# Nanobody design against a spermatogenesis-associated protein 20-like TRX domain-containing protein

The bacterial target: MKKLALLAFLAINLFAAEVAWNDTYEQAQAKAKKESKPLMVLITSEQCRWCRKFEATTLQDEDVITKLNTKFVSVHVTRDKSNYPKNLTAKMVPMHYFLNGEGKVIYSIPGYWPADDYQSILDDALRKTKK

The starting nanobody, numbered sequentially along its chain: QVQLQESGGGLVQAGGSLRLSCAASGNIFGIGTAGWYRQAPGKEREFVASIRLSGRTNYADSVKGRFTISRDNAKNTVYLQMNSLKPEDTAVYYCAVIRPGTDGDDRLASYWGQGTQVTVSS

Modelled complex:
Amino acid sequence: MKKLALLAFLAINLFAAEVAWNDTYEQAQAKAKKESKPLMVLITSEQCRWCRKFEATTLQDEDVITKLNTKFVSVHVTRDKSNYPKNLTAKMVPMHYFLNGEGKVIYSIPGYWPADDYQSILDDALRKTKK
Amino acid sequence: QVQLQESGGGLVQAGGSLRLSCAASGNIFGIGTAGWYRQAPGKEREFVASIRLSGRTNYADSVKGRFTISRDNAKNTVYLQMNSLKPEDTAVYYCAVIRPGTDGDDRLASYWGQGTQVTVSS
Repeated sequence: MKKLALLAFLAINLFAAEVAWNDTYEQAQAKAKKESKPLMVLITSEQCRWCRKFEATTLQDEDVITKLNTKFVSVHVTRDKSNYPKNLTAKMVPMHYFLNGEGKVIYSIPGYWPADDYQSILDDALRKTKK
Repeated sequence: QVQLQESGGGLVQAGGSLRLSCAASGNIFGIGTAGWYRQAPGKEREFVASIRLSGRTNYADSVKGRFTISRDNAKNTVYLQMNSLKPEDTAVYYCAVIRPGTDGDDRLASYWGQGTQVTVSS
């Protein structure tokens, strides 16, 4: 009883603490417009060690997850595979785009960022979107 | 696409202070870890200080306690406050931005300014 309940708590907590990705770019853009929130587009590729590191570290940070889930609409797309606007170029991955509700790019930055740096990036994107 | 322009160098007496600025232009969203390096005549370029986007700093031992690096993210500008200057600090000071880890077409890219001369007289 106690051992089974402990495992259930751990599993529930793990699944509850993750980024709320939208399924497609189109869906995310529509939601961002409806909710008047900035859209965060993460562009990765399958053969990208820095993408895997970002996903395994920064995107697991509880404060990053909370900020993304409460202040942004988020979508993850795969370069050269997912359907998303061609003007969101990603010669380097991971690539981070921040758009307003109208789909205009407000802020972009490439690369792997540790959680403390990514918090600063998210705060900058929020500030620029209000302008 | 990032272009870096240093300013604030000049001639100063030992014990004096200077403040260097490094303004980034072009695509301002590309600024990563920023730093200052210096090169004296006949010597290799050496690390002075760095500042991450988060504000975390690192200093060469030779400048700890005398130099302070800072950044203004809204202006995309990095500063180096240099206090208690010594003749040994005489060098061309270069601003650099080092792009974070990526996979893609570009190698790990660093952007460099043209440099600003700092001369500390006895």

Every structure and every effect on binding described here is a computer prediction, not a measurement.

## The nanobody's CDR loops

Problem: The starting design has no reliable pose on the target, so its residues have no known partners. What does L53G + D103G, in CDR2 and CDR3, do?

Solution: The pair is predicted to diminish binding. The pose remains uncertain, so contacts cannot explain the result.

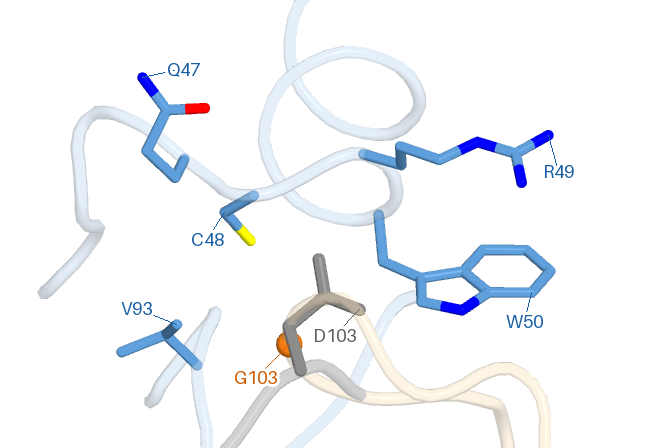
D103G near target C48, R49 and V93, with the old side chain in gray, the new one in orange and target residues in blue. Each close-up shows one of several predicted models, with close polar atoms joined by dashes; the text counts only contacts that most of the models share.

Problem: Nanobody S54, in CDR2, likewise has no dependable contacts. How does S54R compare with the start?

Solution: It is expected to hurt. A longer, positively charged side chain leaves the pose unsettled, and no structural reason can be given.

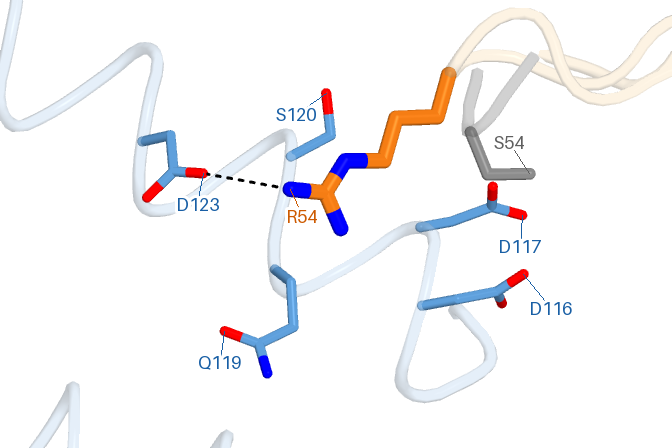
S54R near target D116, D117 and S120.

Problem: G32Y + R56Y places aromatic rings in CDR1 and CDR2, again at positions with no established partners. What follows?

Solution: Predicted binding diminishes. With no trustworthy pose, neither substitution can be singled out, and the start remains the best design so far.

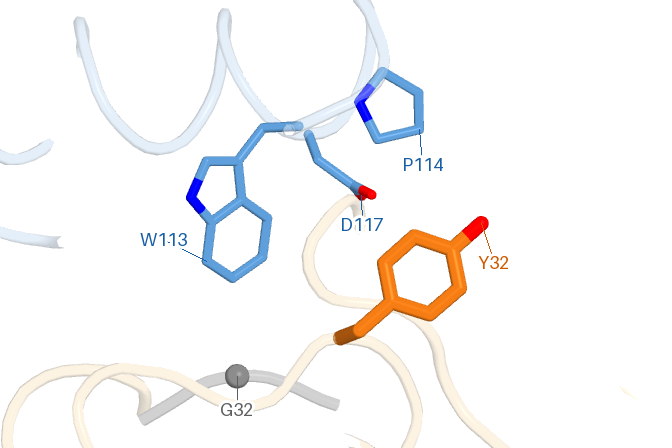
G32Y near target W113, P114 and D117.

Problem: Nanobody L53, in CDR2, has no settled contacts either. What does L53Y do?

Solution: It is predicted to boost binding greatly, and this candidate becomes the best design so far. A definite pose emerges, with Y53 resting against target W113 and the helix residues D117, S120 and I121. It hydrogen-bonds to target Y107 and D124, and makes a backbone hydrogen bond with target D117. Tyrosine probably suits this partly greasy, partly polar site because it offers both a ring for packing and a hydroxyl at its tip.

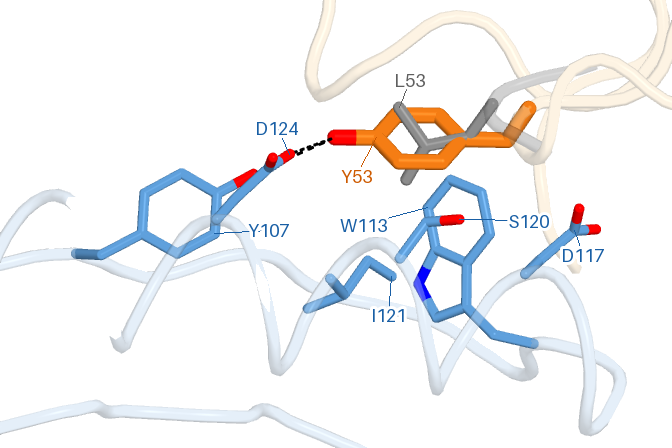
L53Y among target Y107, W113, D117, S120, I121 and D124.

## Around target M92 and Y112

Problem: In the design carrying Y53, G104 of CDR3 only grazes target K91 and M92. What happens with G104H?

Solution: Predicted binding is essentially unchanged, and the substitution is not kept. H104 packs against target M92, and nanobody L108 reaches target W50. Added contact evidently need not bring a gain.

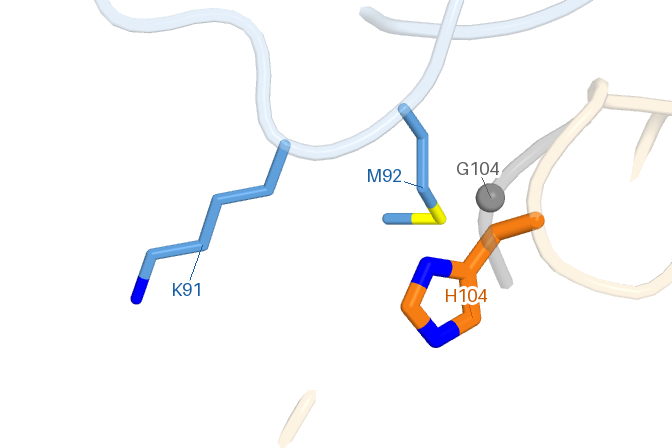
G104H beside target K91 and M92.

Problem: Nanobody G101, in CDR3, forms a backbone-to-backbone hydrogen bond with target Y112. How does G101V fare?

Solution: It is expected neither to help nor to hurt, so glycine stays. Valine preserves the hydrogen bond and lies against target W50 and Y112. There appears to be room for a side chain, although filling it is not enough.

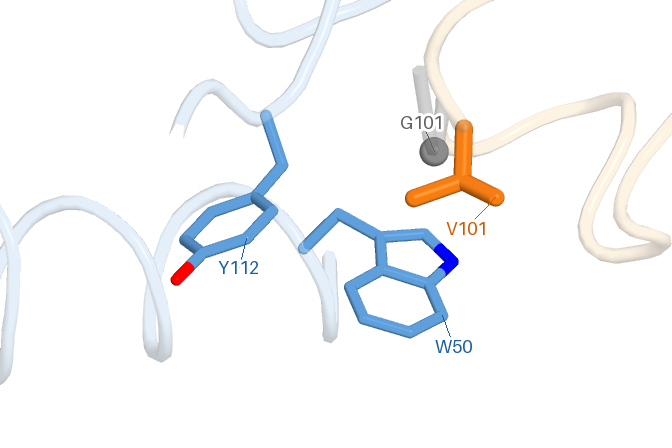
G101V beside target W50 and Y112.

Problem: Nanobody F29, in CDR1, leans on target M92 and P110. What is the effect of F29I?

Solution: The prediction hardly moves, and F29 is retained. Isoleucine touches the same residues, which suggests that this nonpolar patch accepts a hydrophobic partner with or without a ring.

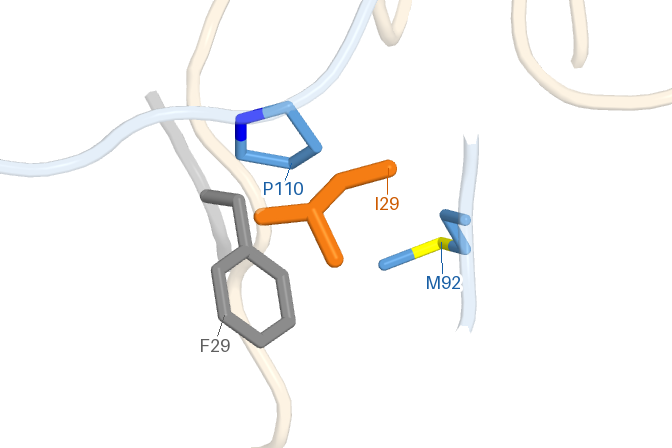
F29I beside target M92 and P110.

## The target's helix and neighboring loops

Problem: Nanobody Y53 packs against the helix and hydrogen-bonds to target Y107 and D124, while R99 of CDR3 just brushes target M92. What does Y53M + R99K do?

Solution: This candidate is predicted to diminish binding and is dropped. M53 still packs on target W113, D117, S120 and I121, but the hydrogen bonds disappear. K99 finds no stable partner, and nanobody F29 loses target M92 and P110. The missing hydroxyl is a plausible cause, though the substitutions cannot be separated.

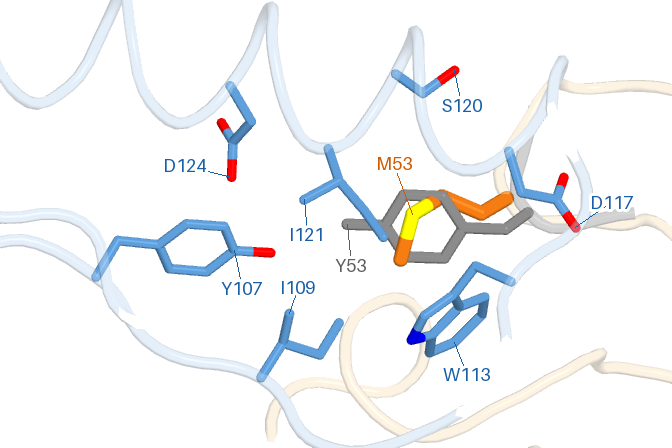
Y53M among target Y107, W113, D117, S120, I121 and D124.

Problem: In CDR3, T102 sits against target M92 and P110, and G104 lightly touches target K91 and M92. How does T102L + G104R compare?

Solution: Together they are expected to hurt, and neither is kept. L102 retains the old packing, adds target G111 and makes a backbone hydrogen bond with target W50, while nanobody D106 gains a salt bridge to target R49. However, R104 has no lasting contact, and nanobody F29 loses target M92. Bulkier residues may rearrange the loop at a cost, but the mixed contacts do not settle the matter.

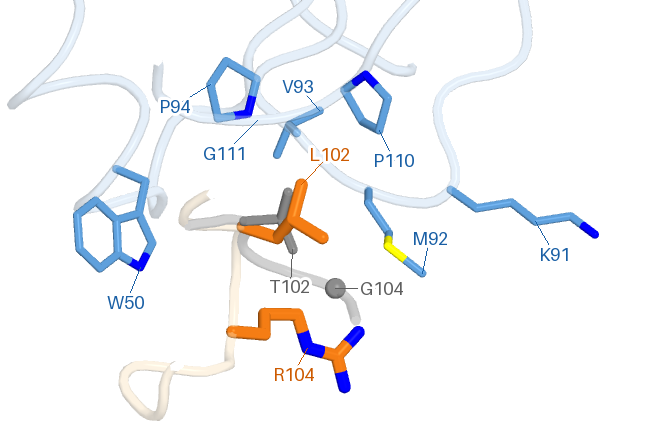
T102L + G104R near target W50, K91, M92, P110 and G111.

Problem: Nanobody Y53 packs on target W113 and the helix, with hydrogen bonds to target Y107, D117 and D124. What comes of Y53W?

Solution: Binding is predicted to diminish sharply, so tyrosine stays. Tryptophan keeps the packing and extends it to target I109, yet makes none of the hydrogen bonds. Its larger ring system probably fits poorly and cannot put a polar group where the hydroxyl was. Being aromatic is not sufficient here.

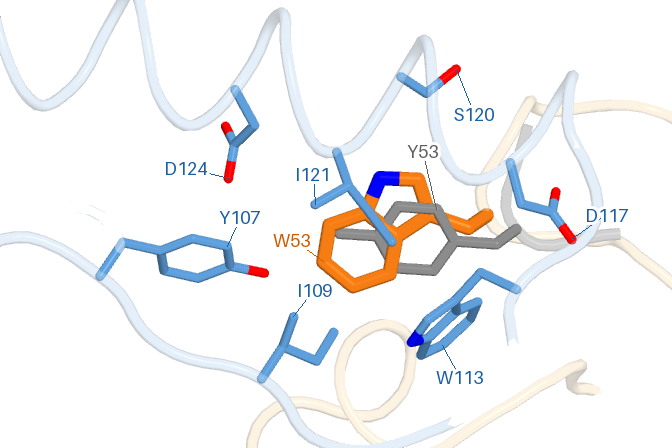
Y53W among target Y107, I109, W113, D117, S120, I121 and D124.

Problem: Nanobody G32, in CDR1, makes only glancing contact with target W113. What does G32D do?

Solution: It is expected to hurt and is set aside. The new carboxylate lies close to target D117, and repulsion between these negative charges probably outweighs a contact gained between nanobody L108 and target W50.

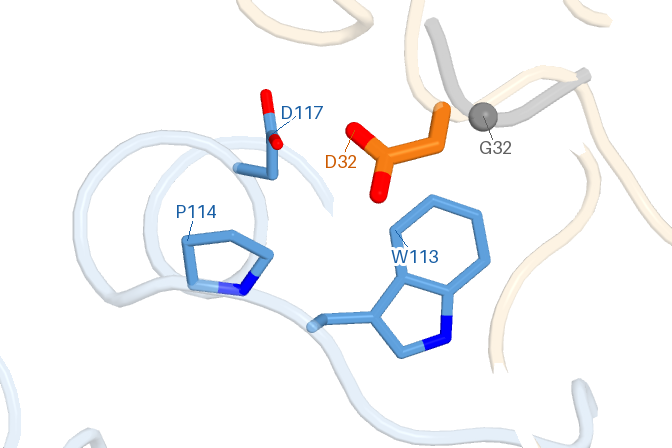
G32D near target W113, P114 and D117.

## CDR3 and the surface around target W113

Problem: Nanobody G101 still meets target Y112 through a hydrogen bond between their backbones. What happens with G101P?

Solution: It is predicted to boost binding, and P101 joins Y53 in the best design so far. Proline keeps the hydrogen bond, which it can do through its carbonyl, and packs against target W50 and Y112. Valine reached the same residues without benefit, so the contact partners alone do not explain the gain. Proline's ring restricts the backbone and may hold CDR3 in a suitable shape.

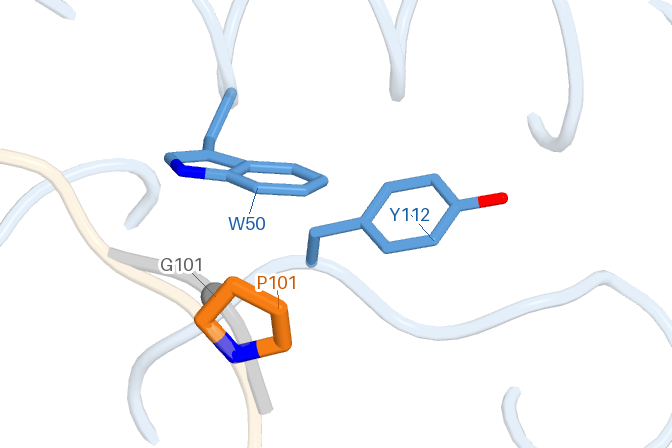
G101P beside target W50 and Y112.

Problem: Nanobody D103 packs on target C48, hydrogen-bonds to the backbone of target R49 and pairs backbone to backbone with target V93. How does D103E fare?

Solution: No real change in binding is expected, and aspartate remains. Glutamate keeps the C48 contact and the V93 hydrogen bond and adds packing on V93, but loses the bond to R49. These small differences may cancel.

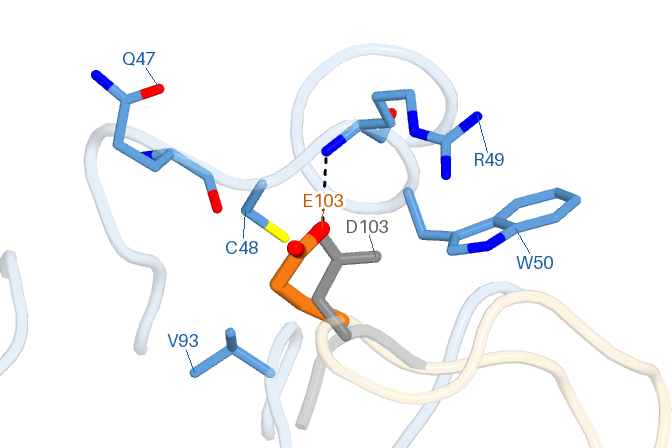
D103E near target C48, R49 and V93.

Problem: Nanobody G32 skims target W113, while L108, in CDR3, has no persistent contact with the target. What is the effect of G32A + L108P?

Solution: The pair is expected to help, and both substitutions are carried forward with Y53 and P101. A32 packs against target W113, adding a small nonpolar contact without the charge that aspartate brought. P108 remains without a steady partner, though it might influence the shape of CDR3. Neither is tested alone, so the credit stays with the pair.

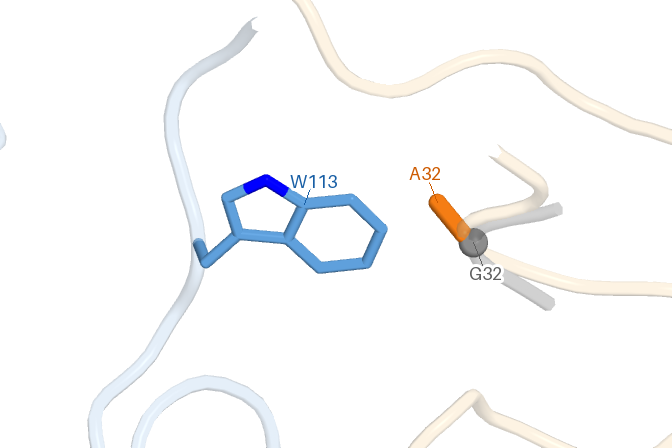
G32A beside target W113.

Problem: In this updated design, Y53 packs on target W113, D117, S120, I121 and D124, and hydrogen-bonds to Y107 and D124. What does Y53N do?

Solution: Predicted binding diminishes, and the candidate is discarded. Asparagine touches only target W113 and D117, and nanobody A32 loses its contact with W113. Although polar, asparagine seems too short to cover the helix or reach tyrosine's hydrogen-bonding partners.

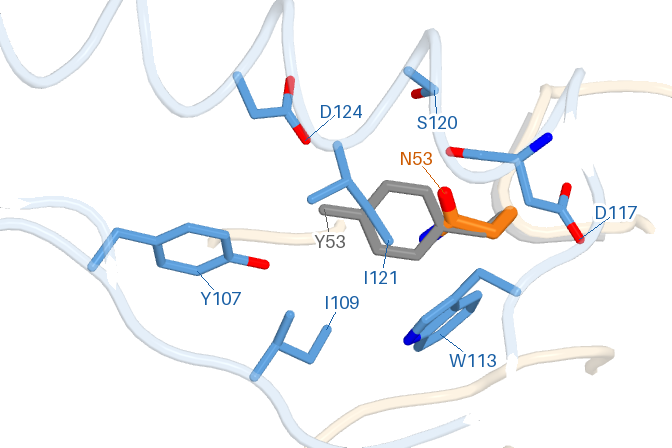
Y53N among target Y107, W113, D117, S120, I121 and D124.

Problem: Nanobody T102 rests on target M92 and P110, while D103 now touches target C48 and shares a backbone hydrogen bond with target V93. What follows from T102V + D103E?

Solution: Binding is predicted to stay about level, so neither is adopted. V102, close to threonine in shape, packs in the same way. E103 preserves the old contacts and gains both a salt bridge to target R49 and a hydrogen bond to its backbone, but nanobody A32 loses target W113. The gains and the loss may offset each other.

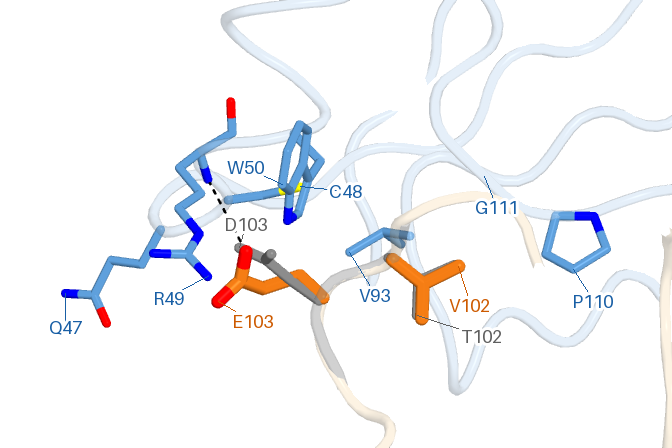
T102V + D103E near target C48, R49, V93 and P110.

## The whole interface

The best design overall carries G32A + L53Y + G101P + L108P. It has a confidently modelled interface and is predicted to bind far better than the start.

Its sequence: QVQLQESGGGLVQAGGSLRLSCAASGNIFGIATAGWYRQAPGKEREFVASIRYSGRTNYADSVKGRFTISRDNAKNTVYLQMNSLKPEDTAVYYCAVIRPPTDGDDRPASYWGQGTQVTVSS

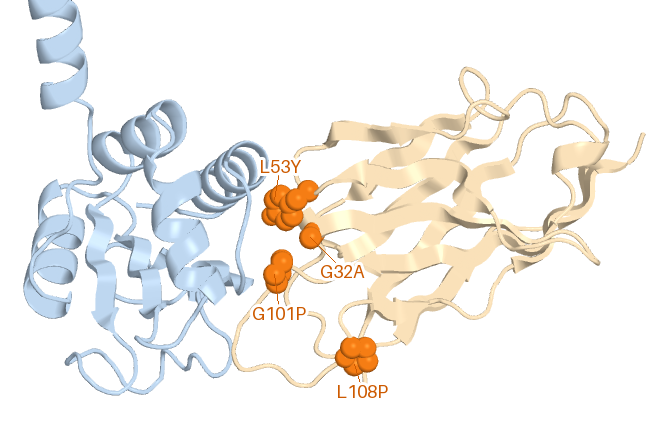
The final complex, with the target in pale blue, the nanobody in pale orange and the side chains that differ from the start as orange spheres.

What does this target want from a binder? Above all, the predictions favor tyrosine at nanobody position 53, packing on target W113 and the helix while hydrogen-bonding to target Y107 and D124. Leucine, tryptophan and asparagine all do worse, as does methionine alongside R99K. Nearby, nanobody R52 forms salt bridges with target D116 and D117, R56 forms one with D116, and S54 hydrogen-bonds to D117. Positive and polar groups seem to suit this acidic patch, although no substitution tests these contacts in a reliable pose.

Against the target's loops, the predictions favor proline at nanobody position 101, next to target W50 and Y112, while the neighboring P100 covers target G111 and W113. Backbone hydrogen bonds from nanobody positions 101 and 103 to target Y112 and V93 appear to secure CDR3, and position 103 accepts either acidic residue. Target M92 and P110 take phenylalanine or isoleucine at nanobody position 29, and a compact threonine or valine at 102. Nanobody D105 also rests on target M92. A small, uncharged alanine at 32 is favored together with proline at 108.

The predictions argue against a negative charge at nanobody position 32, against the bulky combination T102L + G104R, and against giving up tyrosine's hydrogen bonds at 53 in exchange for more packing.